Target, the C-terminal region of a Flavobacterium GreA/GreB transcription elongation factor: MRRQSIIEAVIDKQKEFLKTLVKSVSQYKVASDIDEDDTIDPEDFSHQTEAKEMQLRLEEHLKEEEIKLSKLEKSIDNEKLLRIIISDKTILLLGISIPKFEIDSKICIGISETAPIFQKINSLTIGDEFRILQSDEKVLSIL

Starting nanobody binder, numbered sequentially along its chain: DVQLQASGGGSVQAGGSLRLSCVASQNVFNDALMGWYRQVPGSQRERVALITDGHPVYAGSVEGRFTISRDNAKNSIYLQMNNLKPEDSAVYYCRAIKKKTYWGQGTQVTVSS

The predicted pose of the binder on its target:
Amino acid sequence: MRRQSIIEAVIDKQKEFLKTLVKSVSQYKVASDIDEDDTIDPEDFSHQTEAKEMQLRLEEHLKEEEIKLSKLEKSIDNEKLLRIIISDKTILLLGISIPKFEIDSKICIGISETAPIFQKINSLTIGDEFRILQSDEKVLSIL
Amino acid sequence: DVQLQASGGGSVQAGGSLRLSCVASQNVFNDALMGWYRQVPGSQRERVALITDGHPVYAGSVEGRFTISRDNAKNSIYLQMNNLKPEDSAVYYCRAIKKKTYWGQGTQVTVSS
């Protein structure tokens, strides 16, 4: 399994997530812009405010995910930026948080630098055993 | 050979309009998240707009003045830029995000006072 192929699969997955966020931001933008000519019940006013708060939260999320995409692109040739550990059933990406998904019959998992298990996983070497997702695993390679 | 080609830049006075076009090869365009970015010398490229399935998102500085659109039959995206300001002067790039990120060559937009 090659580092570039793994990172490209992750980028493709992140692209689909980015598309979902773009759509959501756009939809909440429309909801927050309700025509002021309508008679507004006090409870209806709170619905506009909720839509605006969601739009702003999703815009921040979109920005965060774009930062992750940039990190993935830069990491293809920089192992220090994103370390990849391959075990029996998993592919671990150290330094990025992404929703889990399947690559080549393995479960790909992103472990952020702030995750409780980051230091333990980051210290592993080939042949070491560890436990993740209620599964006992062995490190096969480090990319 | 050419995967993304941007065009439509030029010089206009403040308050003017320009329309940028970006055509992609079909294999680059299909299922891509498409967008426009811009860069002034010495700065990083910044997002201007993104579009998926007719749903756009804009940078706050261009909202209400710029409109991104997508024509799947022509493998193209466009950026209609109205009420242009001197701070909109930059090189504009189209981008396609897939397994790789693809960048167009860029087209210069210059807005004079």
């Amino acid at each position: 399994m090659r580092r570039q192929s793994i990172i490209e699969a992750v980028i493709d997955k992140q692209k689909e997530f980015l598309k979902t966020l773009v759509k959501s931001v756009s939809q909440y933008k429309v909801a927050s812009d309700i025509d002021e000519d309508d008679t507004i019940d006090p409870e209806d006013f709170s619905h506009q405010t909720e839509a605006k708060e969601m739009q702003l939260r999703l815009e921040e999320h979109l920005k965060e995910e774009e930062i992750k995409l940039s990190k993935l692109e830069k990491s293809i040739d920089n192992e220090k930026l994103l370390r990849i550990i391959i075990s029996d059933k998993t592919i671990l990406l150290l330094g990025i948080s992404i929703p889990k998904f399947e690559i080549d019959s393995k479960i790909c998992i992103g472990i952020s630098e702030t995750a409780p298990i980051f230091q333990k996983i980051n210290s592993l070497t080939i042949g070491d055993e560890f436990r993740i997702l209620q599964s006992d695993e062995k490190v096969l390679s480090i990319l | 050979d050419v995967q993304l080609q941007a065009s439509g830049g030029g010089s206009v006075q403040a308050g003017g309009s320009l329309r940028l076009s970006c055509v992609a090869s079909q294999n680059v365009f299909n299922d891509a998240l498409m967008g426009w970015y811009r860069q002034v010398p010495g700065s990083q490229r910044e997002r201007v707009a993104l579009i998926t399935d007719g749903h756009p998102v804009y940078a706050g500085s261009v909202e209400g003045r710029f409109t991104i659109s997508r024509d799947n039959a022509k493998n193209s995206i466009y950026l209609q830029m109205n009420n242009l300001k001197p701070e909109d002067s930059a090189v504009y790039y189209c981008r396609a995000i897939k397994k790789k990120t693809y960048w167009g060559q860029g087209t210069q937009v210059t807005v004079s006072s």

All structures and outcomes here are computed predictions, not laboratory measurements.

## Trial 1

Q: Binder Ala32, in CDR1, makes no steady contact with the target. What does A32D do to the starting design?

A: It is expected to enhance affinity, and the variant becomes the parent for further mutations. Asp32 makes no steady contact either, so the cause is unclear. Elsewhere, binder Thr52 and Asp53 gain contacts with target Lys23, while contacts with target Lys15 and Asp12 are lost.

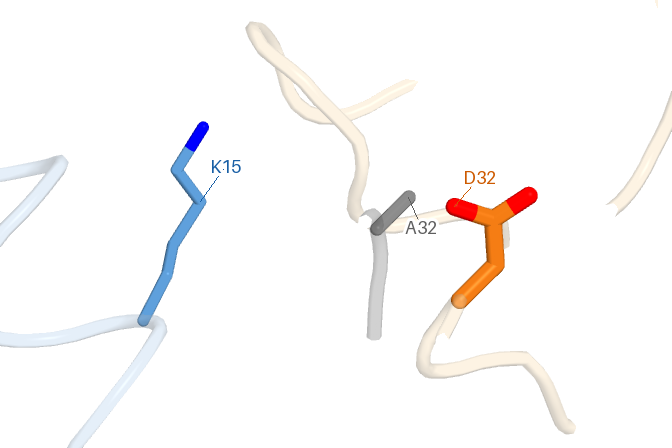
A32D with target Lys15, showing the old side chain in gray, the new in orange and the target residue in blue. Only one of the repeated predictions is pictured each time, with dashes for its possible hydrogen bonds; the text counts only contacts that most of the models share.

## Trial 2

Q: Binder Leu33 (CDR1) rests against target Lys19, and binder Thr101 (CDR3) hydrogen-bonds to target Glu73. What follows from L33W and T101K?

A: The modelled interaction gets much weaker, so the parent stays. No reliable binding arrangement emerges. Tryptophan may be too bulky here, but either mutation could be responsible.

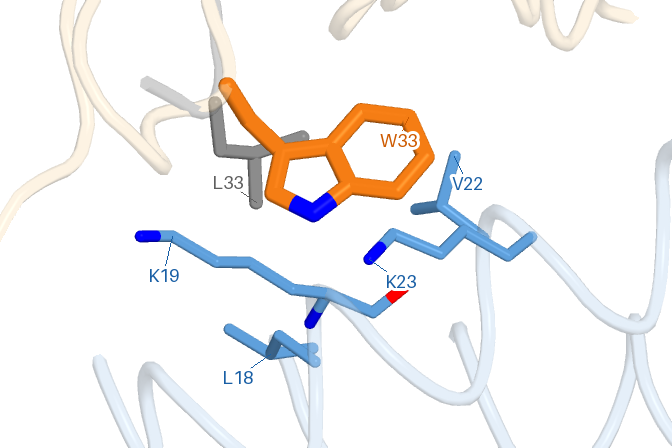
L33W overlaid on the parent's pose, with target Leu18, Lys19, Val22 and Lys23.

## Trial 3

Q: In CDR3, binder Lys99 makes a backbone hydrogen bond to target Lys15. How does K99S fare?

A: Predicted affinity is about the same, and the parent is kept. Ser99 only grazes target Lys15, suggesting that the lysine and its bond contribute little.

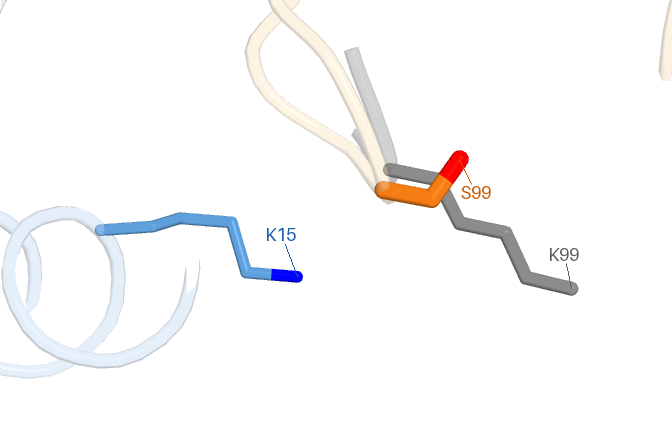
K99S with target Lys15.

## Trial 4

Q: Binder His55 (CDR2) lies against target Lys23, Ser26 and Gln27, while binder Thr101 hydrogen-bonds to target Glu73. What do H55G and T101S do?

A: The pair is expected to reduce affinity and is dropped. Gly55 merely brushes target Val22 and Ser26, and binder Thr52 and Asp53 release target Lys23. These losses may outweigh the gains, which include an added backbone hydrogen bond from Ser101 to target Glu73.

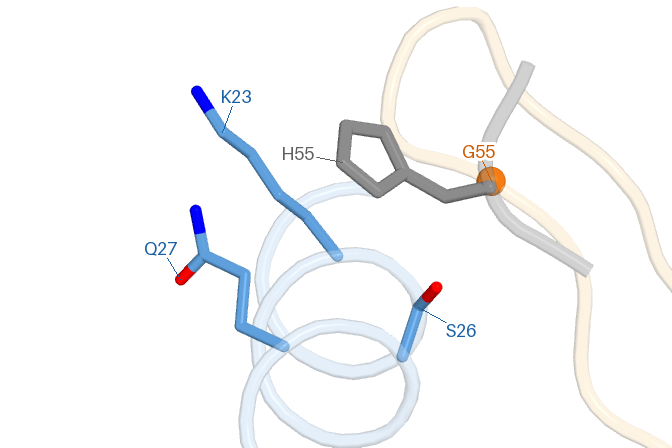
H55G with target Lys23, Ser26 and Gln27.

## Trial 5

Q: Binder Lys100 (CDR3) scarcely reaches target Lys15, and its neighbor Thr101 bonds to target Glu73. What happens with K100R and T101S?

A: The modelled interaction gets stronger, and both mutations enter the parent. Arg100 forms a salt bridge with target Glu8, while Ser101 holds target Glu73 through side chain and backbone. Binder Asp31 also gains a salt bridge to target Lys19. Hydrogen-bond donors probably suit the two glutamates, though neither mutation is tested alone.

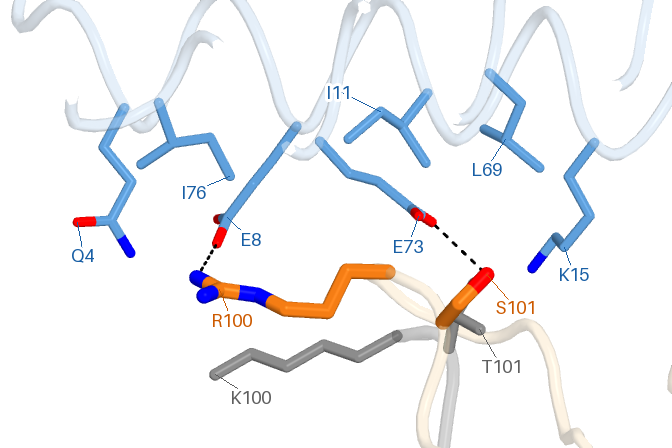
K100R and T101S with target Gln4, Glu8, Ile11, Lys15, Leu69, Glu73 and Ile76.

## Trial 6

Q: Binder Leu33 contacts target Leu18 and Lys19, and binder Ile97 (CDR3) contacts target Lys15 and Leu69. What is the effect of L33R with I97F?

A: They are expected to reduce affinity sharply, leaving the parent in place. The binder can no longer be positioned with confidence. A charge beside target Leu18 or a rigid ring beside target Leu69 could disrupt the nonpolar fit.

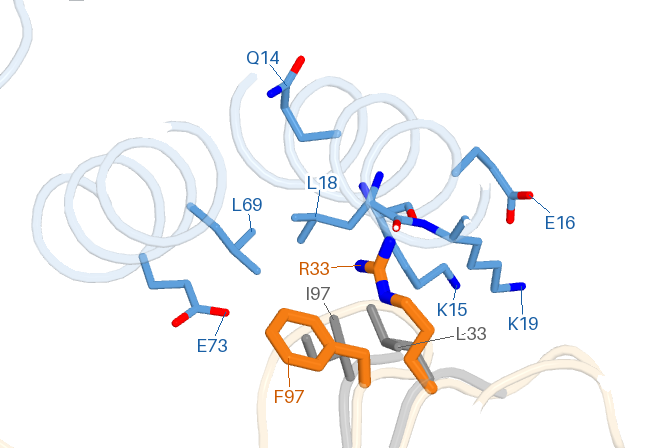
L33R and I97F overlaid on the parent's pose, with target Gln14, Lys15, Glu16, Leu18, Lys19, Leu69 and Glu73.

## Trial 7

Q: In CDR2, binder Asp53 forms a salt bridge with target Lys23, and binder Tyr58 grazes target Glu59. How do D53S and Y58D fare?

A: The modelled interaction weakens, and neither is kept. Ser53 hardly meets target Lys23. Asp58 pairs with target Lys29, but binder Glu63 loses that same partner, so trading two salt bridges for one may explain the decline.

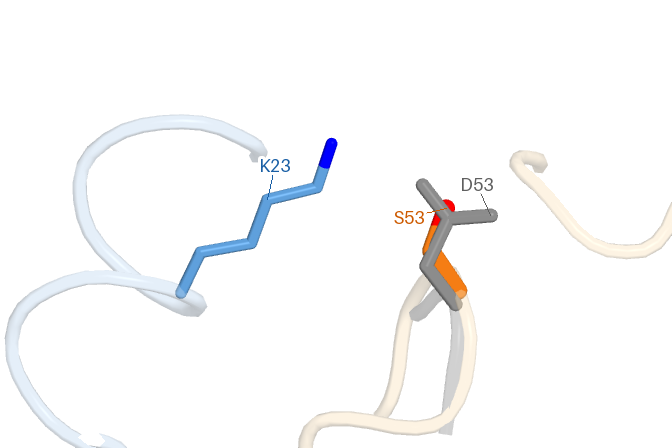
D53S with target Lys23.

## Trial 8

Q: Binder Leu50 (CDR2) sits against target Val22, and binder Arg95 (CDR3) forms a salt bridge with target Glu66. What comes of L50Y and R95T?

A: Reduced affinity is expected, so the parent stands. Tyr50 retains target Val22 and hydrogen-bonds to target Glu66, but Thr95 has no steady contact and binder Tyr37 loses its bond to that glutamate. A neutral hydroxyl may be a poor substitute for arginine's charge.

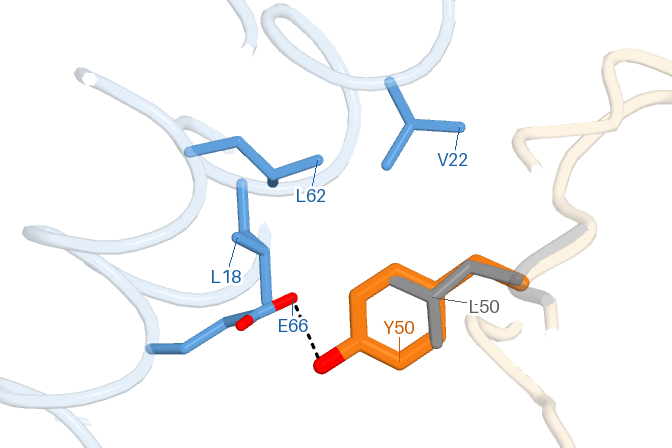
L50Y with target Leu18, Val22, Leu62 and Glu66.

## Trial 9

Q: In CDR2, binder Thr52 touches target Lys19, Val22 and Lys23, while binder Val57 touches target Val22, Val25 and Ser26. What do T52Q and V57W do?

A: The modelled interaction becomes far weaker, and the pair is discarded. No dependable complex is predicted. Both original residues are small and lie against a target helix, where larger ones may not fit.

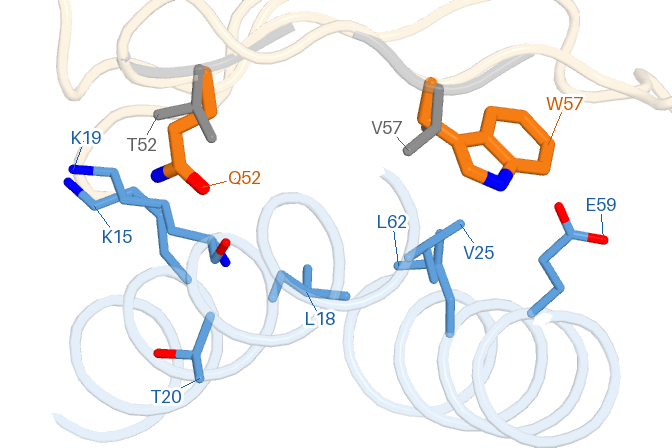
T52Q and V57W overlaid on the parent's pose, with target Lys15, Leu18, Lys19, Thr20, Val25, Glu59 and Leu62.

## Trial 10

Q: Binder Asp32 only brushes target Lys19, as binder Lys99 does target Glu8 and Ile11. What happens with D32A and K99S?

A: Together they are expected to enhance affinity, giving a new parent. Ser99 settles against target Glu8, while the restored Ala32 remains marginal. Binder Asp31 regains its backbone bond to target Lys15, and binder Arg47 packs against target Glu66. Since A32D helped earlier and K99S alone changed little, their effects probably depend on the surrounding sequence.

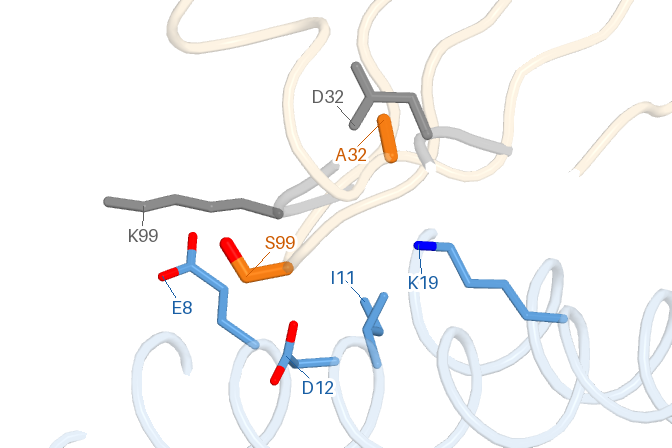
D32A and K99S with target Glu8, Ile11, Asp12 and Lys19.

## Trial 11

Q: Binder Thr52 meets target Lys19 and Val22, and binder Ser101 bonds to target Glu73 through side chain and backbone. What about T52L with S101G?

A: A much weaker modelled interaction results, and the parent is retained. Leu52 exchanges target Val22 for Lys23, and Gly101 keeps only the backbone bond. Binder Leu33 and Leu50 also lose packing, suggesting that the larger side chain unsettles its neighbors, though the missing hydroxyl at 101 may matter too.

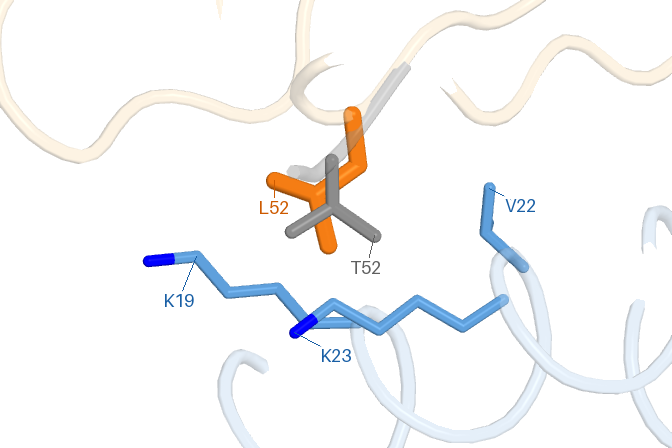
T52L with target Lys19, Val22 and Lys23.

## Trial 12

Q: Binder Val57 nestles against target Val22 and Val25. How does V57Y fare?

A: It is expected to reduce affinity and is not carried forward. Tyr57 keeps target Val25 and reaches Glu59 and Leu62, but leaves Val22. Compact valine seems to fit this nonpolar patch better than a long aromatic side chain.

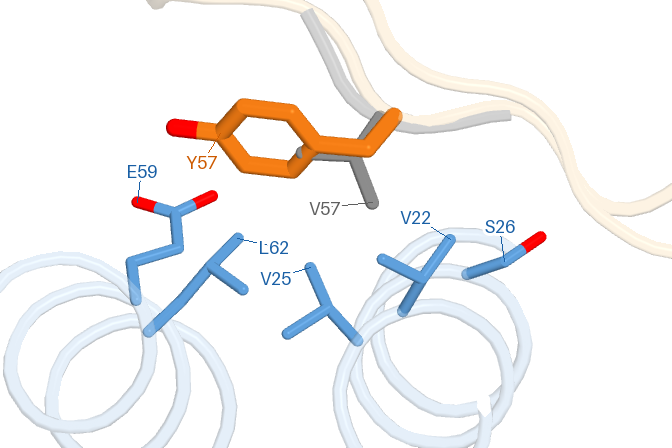
V57Y with target Val22, Val25, Ser26, Glu59 and Leu62.

## Trial 13

Q: In CDR1, binder Asp31 makes backbone hydrogen bonds to target Lys15 and Lys19, and binder Leu33 covers target Leu18, Lys19 and Val22. What follows from D31N and L33N?

A: The modelled interaction weakens greatly, so the parent stays. Asn31 keeps only the bond to target Lys15, and Asn33 bonds to that lysine's backbone in place of leucine's packing. Losing nonpolar cover is a plausible cause, although the mutations are not separated.

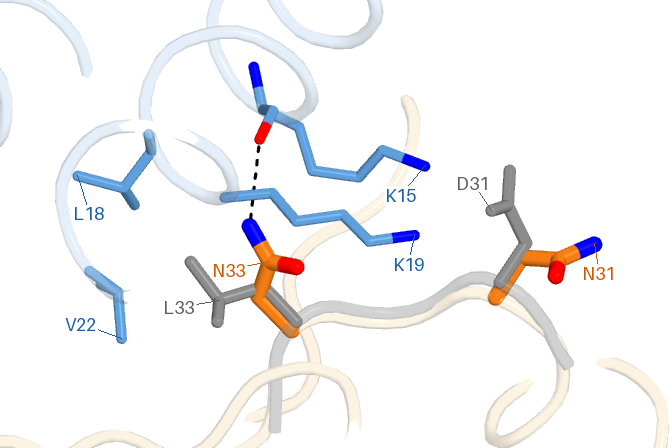
D31N and L33N with target Lys15, Leu18, Lys19 and Val22.

## Trial 14

Q: Binder His55 rests on target Lys23, Ser26 and Gln27, and binder Pro56 makes a backbone hydrogen bond to that serine. What do H55Y and P56A do?

A: Expected affinity hardly moves, and the parent remains. Tyr55 keeps histidine's contacts and adds target Val22, while Ala56 loses the bond. Another ring may serve equally well, or a gain and a loss may cancel.

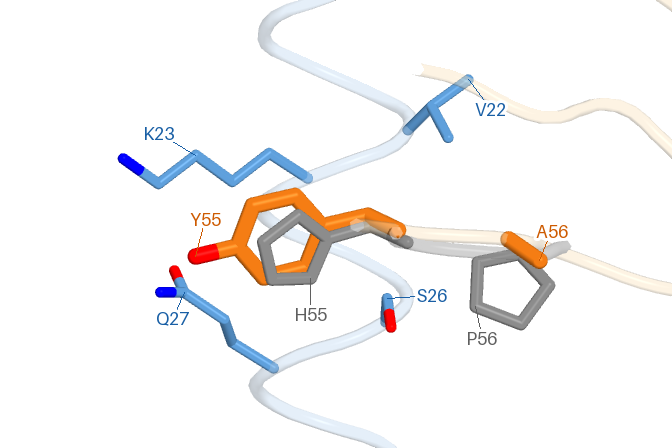
H55Y and P56A with target Val22, Lys23, Ser26 and Gln27.

## Trial 15

Q: Binder Thr52 contacts target Lys19 and Val22, and binder Ile97 contacts target Lys15 and Leu69. What comes of T52K and I97S?

A: The pair is expected to reduce affinity greatly and is set aside. The binder's placement becomes uncertain. Lys52 could crowd or repel nearby target lysines, while Ser97 offers little nonpolar surface for packing.

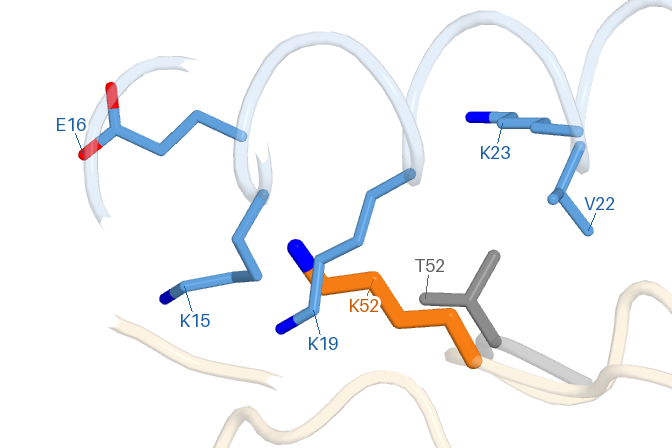
T52K overlaid on the parent's pose, with target Lys15, Glu16, Lys19, Val22 and Lys23.

## Trial 16

Q: Binder Ser99 lies against target Glu8. What is the effect of S99Y?

A: The modelled interaction is essentially unchanged, and the parent keeps serine. Tyr99 also rests against target Glu8, suggesting room for varied side chains.

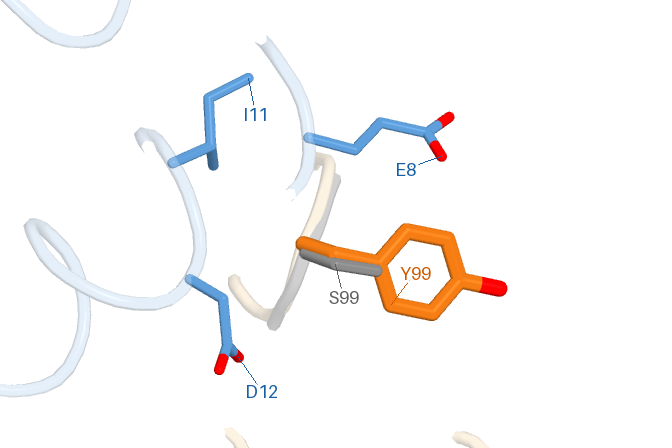
S99Y with target Glu8, Ile11 and Asp12.

## What the target wants

The best design comes from trial 10. It differs from the start by K99S, K100R and T101S, and its modelled interaction is far stronger.

Final sequence: DVQLQASGGGSVQAGGSLRLSCVASQNVFNDALMGWYRQVPGSQRERVALITDGHPVYAGSVEGRFTISRDNAKNSIYLQMNNLKPEDSAVYYCRAIKSRSYWGQGTQVTVSS

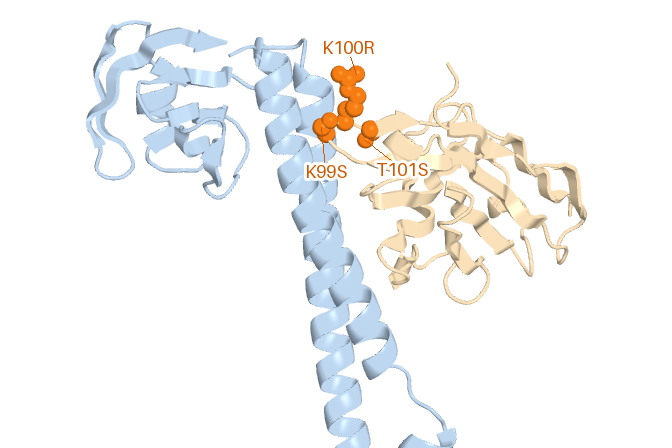
The final complex, with the target pale blue, the binder pale orange and side chains that differ from the start as orange spheres.

The predictions favor modestly sized, largely nonpolar side chains against the target's helices. Binder Leu33, Leu50, Thr52 and Val57 cover the patch formed by target Leu18, Lys19, Val22 and Val25, while binder Ile97 meets target Lys15 and Leu69. A ring at binder position 55 appears to suit target Lys23, Ser26 and Gln27.

Around this core, they favor complementary polar partners. Binder Arg47, Arg95 and Arg100 pair with target Glu66, Glu73 and Glu8, respectively, and binder Glu63 pairs with target Lys29. Binder Ser101 hydrogen-bonds to target Glu73, and the backbone of binder Asp31 to target Lys15 and Lys19. Binder position 99 is tolerant, and the preference at 32 seems to depend on context.

The predictions disfavor larger residues at binder positions 52 and 57, replacing the aliphatic side chains at 33 and 97, and giving up salt bridges. Apart from V57Y, those warnings rest on paired mutations, so each position's share remains uncertain.